# An antibody Fv against a cyclophilin-like protein

The target is a cyclophilin-like domain-containing protein from Lactobacillaceae, possibly a single domain of it. Its site is built mostly from loops and strands, with aromatic and aliphatic side chains set among polar ones.

Target sequence: MKKISIEVQGKLYLAELEESKVSNEIQEQLPLNLKLNRSGSNEYYNSLPKSIKATANGTSHVQPGYIYYFAGSNAFSLNFADLNISPYSVIEIGRIVDSSLIEVLINGPETIDIKITLL

Starting Fv: VH: QVQLVQSGAEVKKPGASVKVSCKASGYKITDNAINWVRQATGQGLEWMGGMLARHNQAGYAQKFQGRVTMTTNTAISTAYMELSSLRSEDTAVYYCVREIFITVNGTEIIYSYPWGQGTLVTVSS VL: QSVLTQPPSASGTPGQRVTISCSGSSSNIGGYTVSWYQQLPGTAPKLLIYSDNKRPSGVPDRFSGSKSGTSASLAIGGLQSEDEADYYCAATGYSSDEGYVFGGGTRLTVL

The predicted pose of the binder on its target:
């Protein structure tokens, strides 16, 4: 696991990214500034600036506090709900360590600006 | 008011393809998956697959894998279902439906609302 | 072949209470919520019940749903002639192979 900082609304939160081929390509793009859109029930997401060449097996069971990559949209996703998203799937790339960020996401606005920095 | 409005009836020959459109209004088409369900005359409802526009990802029922393609043009809020290699048993009314997917206290609540008006596709020689 | 089993027909007279059963398994009804749809002749299905027993706005309270174990039931009290329709139960399976599953449908006749 590689430690990262996620800045939301001027406050820093600890998270971790996996050491996988997909996650490593995302780490090569850091630092990132992203404007994330809320899906009303489970996630904040947006496209990465560069595409990811690597692939990985996906899951349909998303968990709160996990960080996902959607290949179809080249999207970075912060998840805050426990859902089965079948028939769709997503690649796990990390997790939020500072659980107080999960509450920020649950109660957050339609869009948030985040900054992601490798620690 | 949320609405799904579908393209008009079509008559096709065996071996052809059909592409049915479904225009969404009253919500952001990226918020919910659109499912496609068909109904042959005098028969029940059959789920064909769904499309999650925000992630450009479709999932198909095994029966239709390889013959169906579901896509979305988010700029005009329109979903599409294309069925190829048509046969007479594909004669049916085809519906698009919005999938509502919410979680309340760890329980997943999933249902179909609203339904499009349906598109009759007739496959005959 | 419907994964969810409903009787193919049901009947009643105006004012009666009728029930329509929906039988599934632990992989669908047993693990997930049930919805019910009414289809009047020549029209698209309409949501009647969601989350096992909840009515959307505009559905009369004489329509009610229930679930026990792997079975669900739709009840229609005070039966009216306009209730003559086809009724479908539905649920999701947790596996991608099932997807979203409908019952075979029940044709209700009002005598």
């Amino acid at each position: 696991m590689k430690k990262i900082s996620i800045e939301v609304q001027g406050k820093l939160y600890l998270a971790e990214l996996e050491e996988s081929k997909v996650s490593n390509e995302i780490q090569e793009q850091l630092p990132l500034n992203l404007k994330l859109n809320r899906s009303g029930s489970n996630e904040y997401y947006n496209s990465l600036p560069k595409s990811i060449k690597a692939t990985a097996n996906g899951t349909s069971h998303v968990q709160p506090g996990y960080i996902y990559y959607f290949a179809g949209s080249n999207a970075f996703s912060l998840n805050f709900a426990d859902l089965n998203i079948s028939p769709y799937s997503v690649i796990e790339i990390g997790r939020i360590v500072d659980s107080s960020l999960i509450e920020v996401l649950i109660n957050g606005p339609e869009t948030i600006d985040i900054k992601i920095t490798l620690l | 008011q949320v609405q799904l409005v579908q393209s008009g009836a079509e008559v096709k020959k065996p071996g052809a393809s059909v592409k049915v459109s479904c225009k969404a209004s009253g919500y952001k088409i990226t918020d919910n998956a659109i499912n496609w369900v068909r109904q042959a005359t005098g028969q029940g409802l059959e789920w064909m697959g769904g499309m999650l526009a925000r992630h450009n990802q479709a999932g198909y029922a095994q029966k239709f894998q390889g013959r169906v393609t579901m896509t979305t043009n988010t700029a005009i809020s329109t979903a599409y279902m294309e069925l190829s290699s048509l046969r007479s048993e594909d004669t049916a009314v085809y519906y698009c439906v919005r999938e509502i997917f919410i979680t309340v206290n760890g329980t997943e609540i999933i249902y179909s609302y609203p339904w499009g008006q349906g598109t009759l596709v007739t496959v005959s020689s | 072949q419907s994964v969810l089993t409903q009787p193919p027909s049901a009947s009643g007279t105006p004012g009666q209470r009728v029930t329509i059963s929906c039988s599934g398994s632990s992989s669908n009804i047993g693990g997930y919520t049930v919805s019910w749809y009414q289809q009047l002749p020549g029209t698209a299905p309409k949501l009647l019940i969601y989350s096992d027993n909840k009515r959307p706005s505009g559905v009369p309270d004489r329509f009610s749903g229930s679930k026990s174990g792997t079975s669900a039931s739709l009840a229609i009290g005070g039966l009216q002639s306009e209730d003559e329709a086809d009724y479908y139960c539905a649920a999701t399976g947790y596996s991608s192979d099932e997807g979203y599953v409908f019952g075979g449908g029940t044709r209700l006749t009002v005598l």

Numbering is sequential along each chain. H: and L: mark the binder's heavy and light chains, and unprefixed residues belong to the target. All structures here are computed, so every effect on binding is a prediction rather than a measurement.

At the outset, CDR-H2 reaches S39, E43, Y45, F70, G72, S73 and Y88, while CDR-H3 lies over L83 and CDR-L3 meets N84. Each candidate is built on and compared with the parent, the best design so far.

## 1. H:T103L

If H:T103L were made, binding would probably improve. This CDR-H3 threonine only grazes L83, whereas leucine settles against S41. The longer, nonpolar side chain seems better able to cover the nearby surface. This candidate becomes the parent.

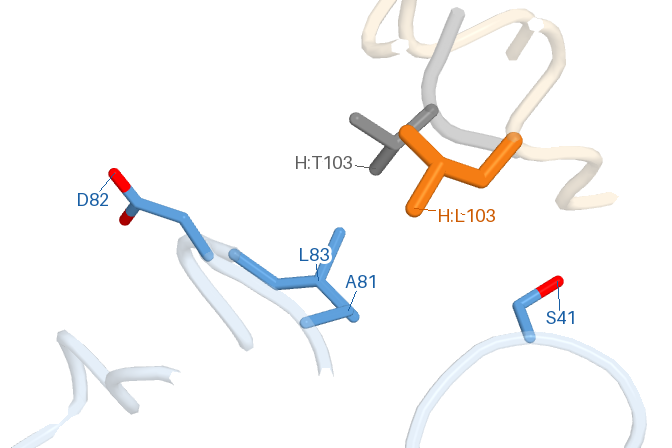
H:T103L near S41, A81, D82 and L83, with the old side chain gray, the new one orange and target residues blue. Here and below, any dashes link polar atoms that lie close in one sampled model; the discussion ignores those that don't recur across predictions.

## 2. H:N56S, H:Q57N and H:E108D

Together, H:N56S, H:Q57N and H:E108D are expected to weaken binding sharply. In CDR-H2, H:S56 still touches G72 but loses the hydrogen bond to its backbone, while H:N57 keeps the contacts with Y88 and S89. In CDR-H3, H:D108 stays on L83 and adds a bond to the N84 backbone. All three side chains get shorter, but these modest differences in contact do not explain so large a drop.

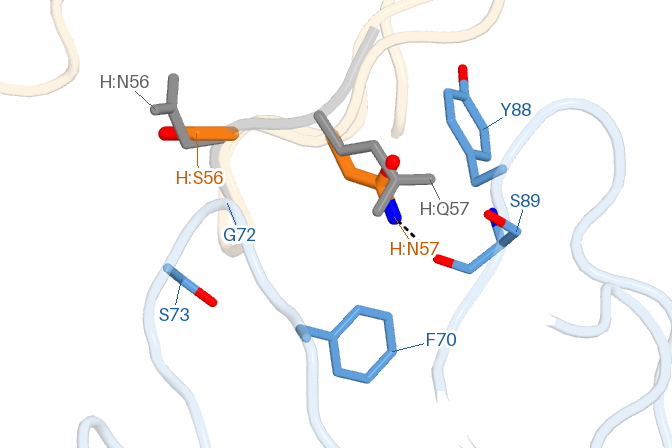
H:Q57N and H:N56S with F70, G72, S73, Y88 and S89.

## 3. H:F101W

H:F101W renders the modeled binder neither more nor less potent, or nearly so. The CDR-H3 phenylalanine rests on L83, and tryptophan extends that contact to N84 and I85. There appears to be room for the larger ring, but the wider footprint brings no clear gain, and the parent stays.

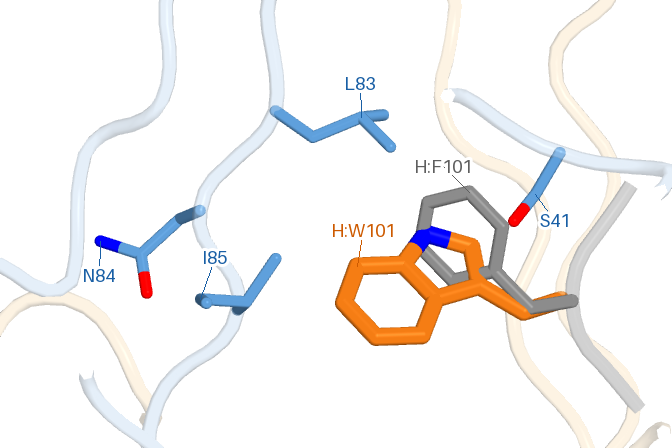
H:F101W beside S41, L83, N84 and I85.

## 4. H:L52I and H:L103Q

As far as predicted binding goes, pairing H:L52I with H:L103Q is highly detrimental. In the parent, H:L52 of CDR-H2 leans on Y88 and H:L103 on S41. The candidate cannot be placed reliably on the target, so its contacts are unknown. Branching next to the backbone at H:52 could be responsible, as could a polar amide at H:103.

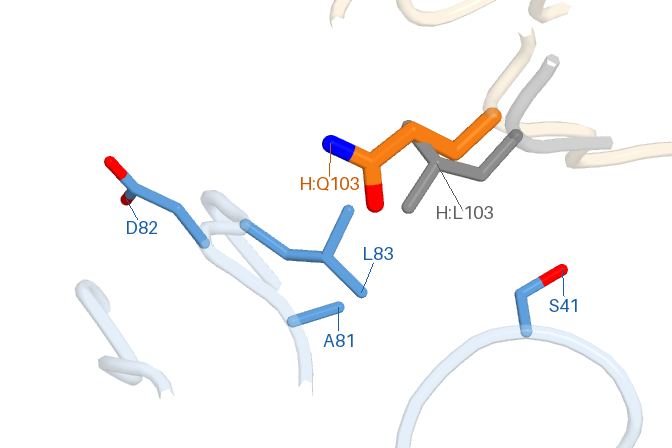
H:L103Q near S41, A81, D82 and L83, with the variant overlaid on the parent's pose.

## 5. H:L52I, H:F101L and H:L103N

The combination of H:L52I, H:F101L and H:L103N is predicted to be very unfavorable for binding. It alters the residues touching Y88, L83 and S41, respectively, and again no trustworthy complex emerges. Like the previous candidate, it combines isoleucine at H:52 with an amide at H:103, so those suspects remain entangled. Removing the aromatic ring over L83 may add to the cost.

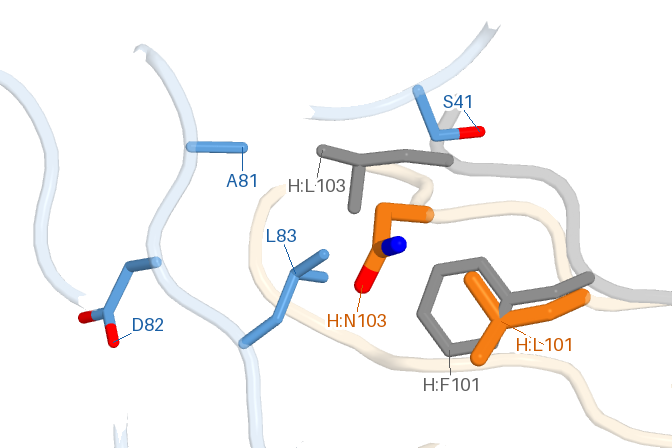
H:L103N and H:F101L near S41, A81, D82 and L83, superimposed on the parent's pose.

## 6. H:R54E

If H:R54E were made, binding would probably be severely compromised. This CDR-H2 arginine forms a salt bridge with E43, hydrogen-bonds to S39 and lies against both S39 and Y45. With glutamate, the binding mode becomes uncertain. The likely reason is the lost ion pair, compounded by placing one carboxylate near another.

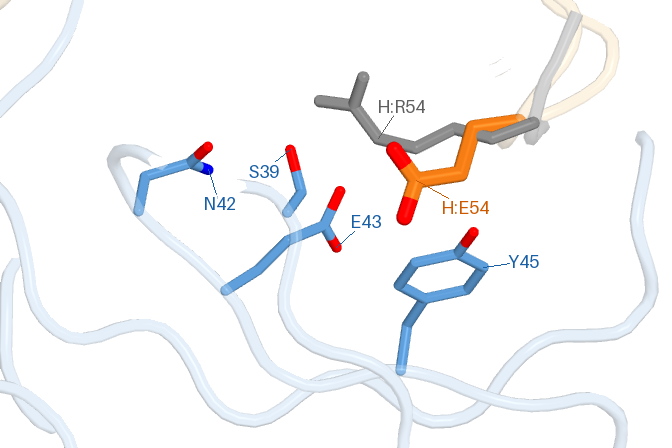
H:R54E with S39, N42, E43 and Y45, laid onto the parent's pose.

## 7. H:F101W and H:E108V

H:F101W together with H:E108V is expected to improve binding. Where phenylalanine touches only L83, H:W101 covers G40, L83 and I85 and makes a backbone hydrogen bond with S41. H:V108 replaces glutamate against L83, and H:L103 gains F80. H:N56 loses its hold on G72, so that bond looks dispensable.

Tryptophan alone is about neutral on this same parent, so valine makes the difference, by itself or in concert with the ring. A nonpolar side chain plausibly suits L83 better than a carboxylate does. Both changes are carried forward.

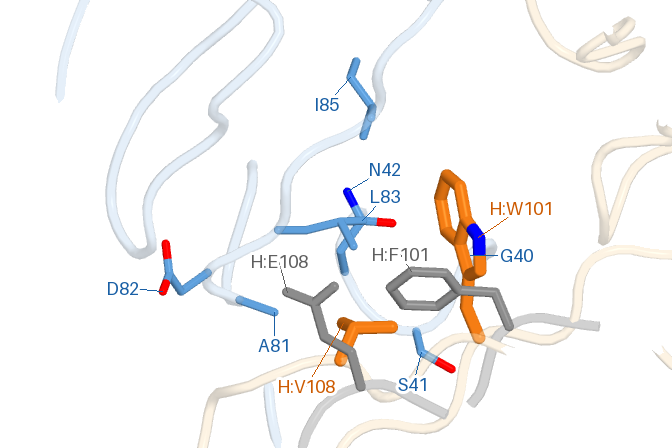
H:F101W and H:E108V among G40, S41, N42, A81, D82, L83 and I85.

## 8. H:G50F, H:R54M and H:N56L

H:G50F, H:R54M and H:N56L render the binder far less potent in the prediction. In the parent's CDR-H2, H:G50 brushes Y88, H:R54 pairs with E43 and H:N56 skims G72. The candidate has no dependable docking position. Methionine cannot form the salt bridge, and a phenyl ring may not fit where glycine sits, but the effects cannot be separated.

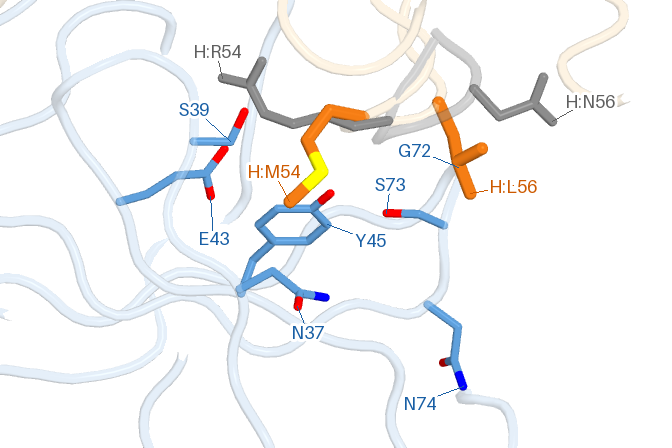
H:R54M and H:N56L near S39, E43, Y45, G72 and S73, overlaid on the parent's pose.

## 9. H:R54M, H:L103Q and L:S95M

For modeled binding, the trio H:R54M, H:L103Q and L:S95M is strongly detrimental. H:M54 keeps the contacts with S39 and Y45 but not the salt bridge, and H:H55 stops leaning on E43. H:Q103 gives up leucine's packing with S41 and F80, only grazing S41 and A81. In CDR-L3, L:M95 loses a backbone hydrogen bond with S86, although L:Y94 picks up N84. The result suggests that nonpolar bulk cannot stand in for arginine's charge, but the other losses may count too.

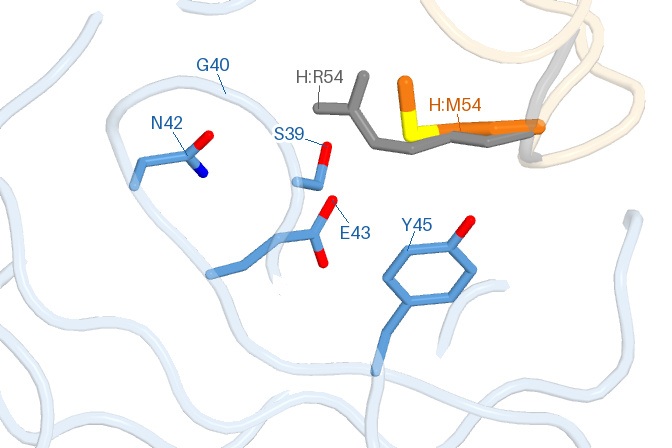
H:R54M with S39, G40, N42, E43 and Y45.

## 10. H:A33P, H:G106I and L:T92K

Combining H:A33P, H:G106I and L:T92K is predicted to be favorable for binding. In CDR-H1, proline keeps alanine's contact with Y88. The other two positions have no persistent target contact in the parent. Now H:I106 of CDR-H3 bonds backbone to backbone with D82, while L:K92 of CDR-L3 lies along N84 and hydrogen-bonds to the S86 backbone.

H:V108 also gains a main-chain bond to D82, and new hydrogen bonds link H:R54 to N42 and L:Y32 to H61. Replacing a flexible glycine may steady CDR-H3 in a strand-like pairing, but no single change can take the credit. All three enter the parent.

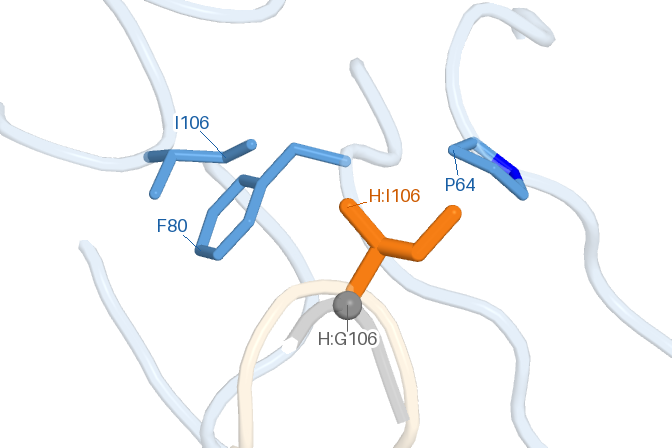
H:G106I with the target's P64, F80 and I106.

## 11. H:L52V and H:R54N

If H:L52V and H:R54N were made, binding would probably suffer badly. Neither shorter side chain holds a lasting contact, so the leucine's packing with Y88 and the arginine's network with S39, N42, E43 and Y45 are gone. H:D31 also releases S39, H:H55 loses its backbone bond to S73, and H:W101 leaves G40. The two original side chains seem to help seat the neighboring loops, though their shares are unresolved.

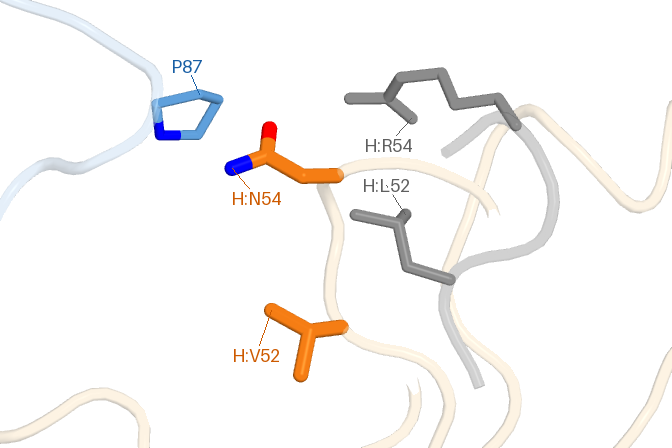
H:R54N and H:L52V with P87, showing the parent binder laid onto the new pose.

## 12. H:P33L

H:P33L is expected to weaken binding greatly. Proline nestles against Y88, but leucine finds no stable partner. The H:D31 bond to S39, the H:I106 backbone bond to D82 and the H:V108 contact with S41 also disappear, while L:Y94 gains N84. Since alanine and proline both reach Y88, I infer that this position needs a compact residue and that leucine disturbs the surrounding fit.

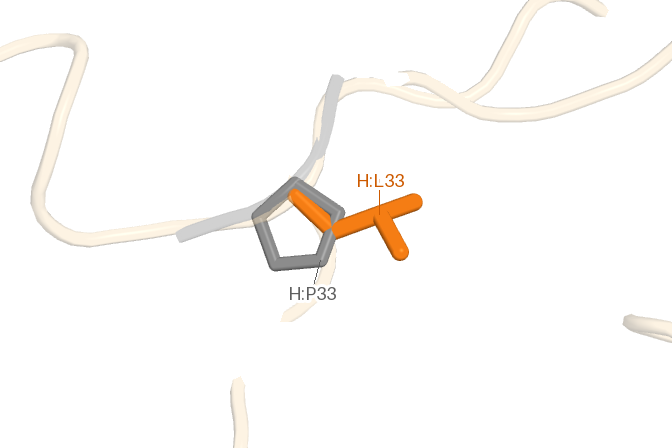
H:P33L, with the parent binder laid onto the new pose and no target residue near enough to draw.

## 13. H:N56L, H:T107I and L:G93E

H:N56L, H:T107I and L:G93E leave the binder's predicted potency about where it is. H:L56 makes fuller contact with G72, and H:I107 in CDR-H3 skims D82 just as threonine does. In CDR-L3, L:E93 keeps glycine's backbone bond with N84 but loses the one with S86. L:Y94 gains S60, and L:Y32 drops its bond to H61. Small gains and losses may cancel, and the changes are not kept.

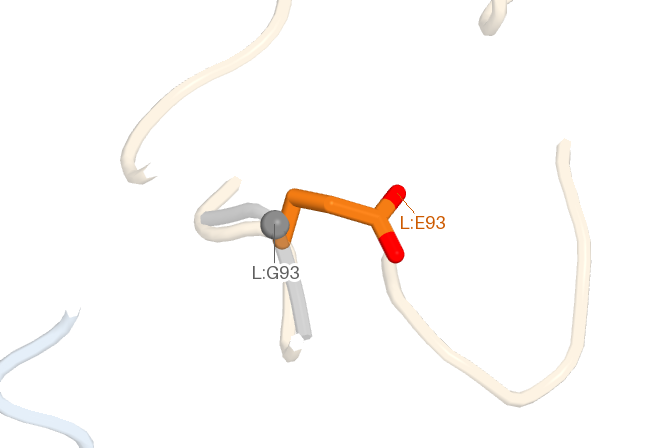
L:G93E, with no target residue close enough to be shown.

## 14. L:S96P

As far as computed binding goes, L:S96P is essentially neutral. This CDR-L3 serine lightly touches S60, S86 and P87, and proline grazes just the latter two. With so little contact to lose, the position apparently tolerates a rigid ring. The parent stays.

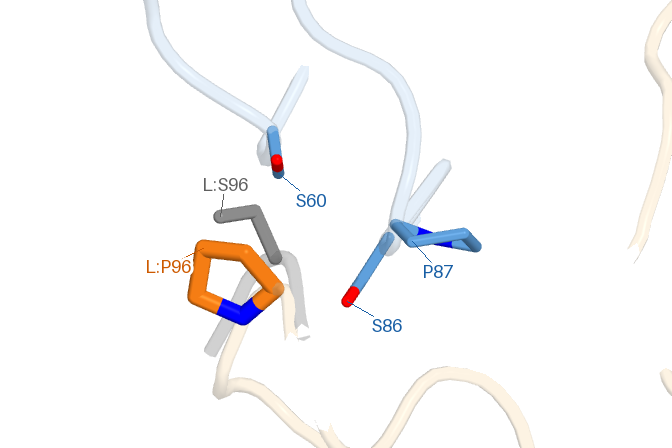
L:S96P near S60, S86 and P87.

## 15. H:D31L

H:D31L is predicted to be roughly neutral for binding. The CDR-H1 aspartate hydrogen-bonds to S39, whereas leucine only brushes S39 and G40. H:R54 switches its hydrogen bond from N42 to S39, which may compensate. The change is not adopted.

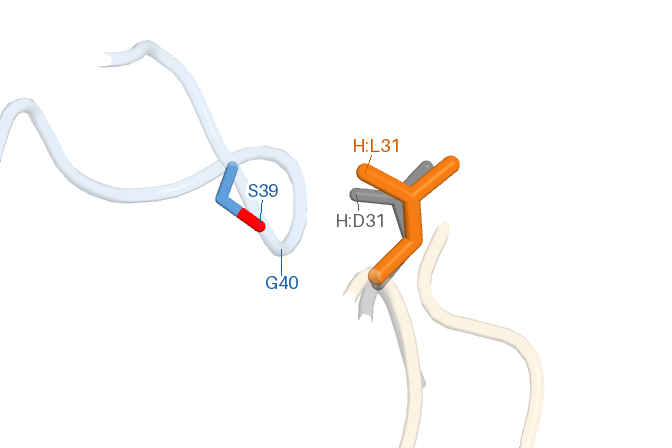
H:D31L beside S39 and G40.

## 16. L:S96D and L:G99A

If L:S96D and L:G99A were made, binding would probably be little affected. Glancing CDR-L3 contacts become firmer, with L:D96 against P87 and L:A99 against S86 and P87. L:Y94 gains a backbone bond with S86, while L:Y32 loses its bond to H61. Extra contact here seems to offer no net benefit, and the parent stands.

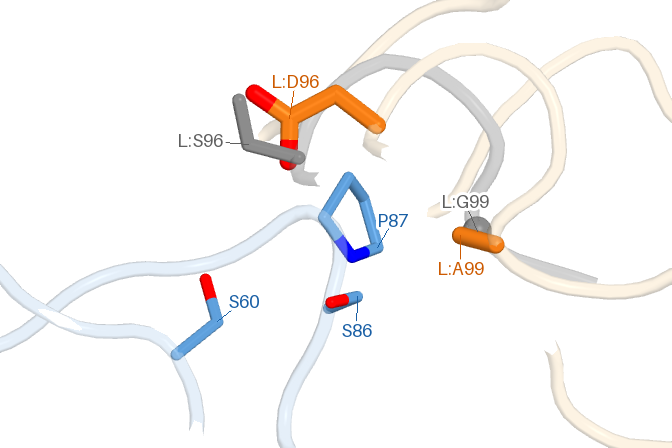
L:S96D and L:G99A near S60, S86 and P87.

## What this target wants from a binder

The best design is candidate 10, carrying H:A33P, H:F101W, H:T103L, H:G106I, H:E108V and L:T92K. Its interface is modeled with confidence, and it is predicted to bind far better than the starting Fv.

Final Fv: VH: QVQLVQSGAEVKKPGASVKVSCKASGYKITDNPINWVRQATGQGLEWMGGMLARHNQAGYAQKFQGRVTMTTNTAISTAYMELSSLRSEDTAVYYCVREIWILVNITVIIYSYPWGQGTLVTVSS VL: QSVLTQPPSASGTPGQRVTISCSGSSSNIGGYTVSWYQQLPGTAPKLLIYSDNKRPSGVPDRFSGSKSGTSASLAIGGLQSEDEADYYCAAKGYSSDEGYVFGGGTRLTVL

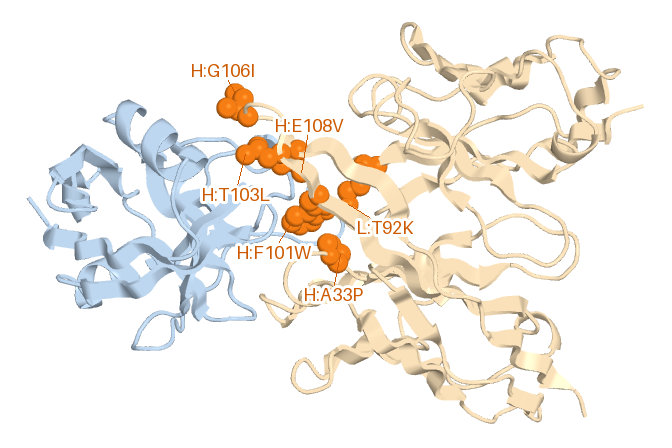
The final complex, with the target pale blue, the binder pale orange and side chains that differ from the start as orange spheres.

The predictions favor a long, positive side chain at H:54, where arginine pairs with E43 and lies against Y45. Beside it, H:H55 engages E43, Y45, F70 and S73, though it is never varied. Around Y88, they favor a compact residue at H:33 and keeping leucine at H:52.

In CDR-H3, they favor nonpolar side chains: an aromatic at H:101 over L83 and I85, leucine at H:103 against F80, and valine at H:108 against L83. H:I106 and H:V108 add backbone bonds to D82. In the light chain, L:Y32, L:K92 and L:G93 supply hydrogen bonds across H61, N84 and S86, although the benefit of H:I106 and L:K92 is seen only together with H:P33. Substitutions at H:31 and L:96 make little predicted difference.

The clearest things to avoid are charge reversal at H:54 and a bulky residue such as leucine at H:33. The predictions also disfavor neutral residues at H:54, beta-branched residues at H:52 and amides at H:103, though each appears only alongside other changes.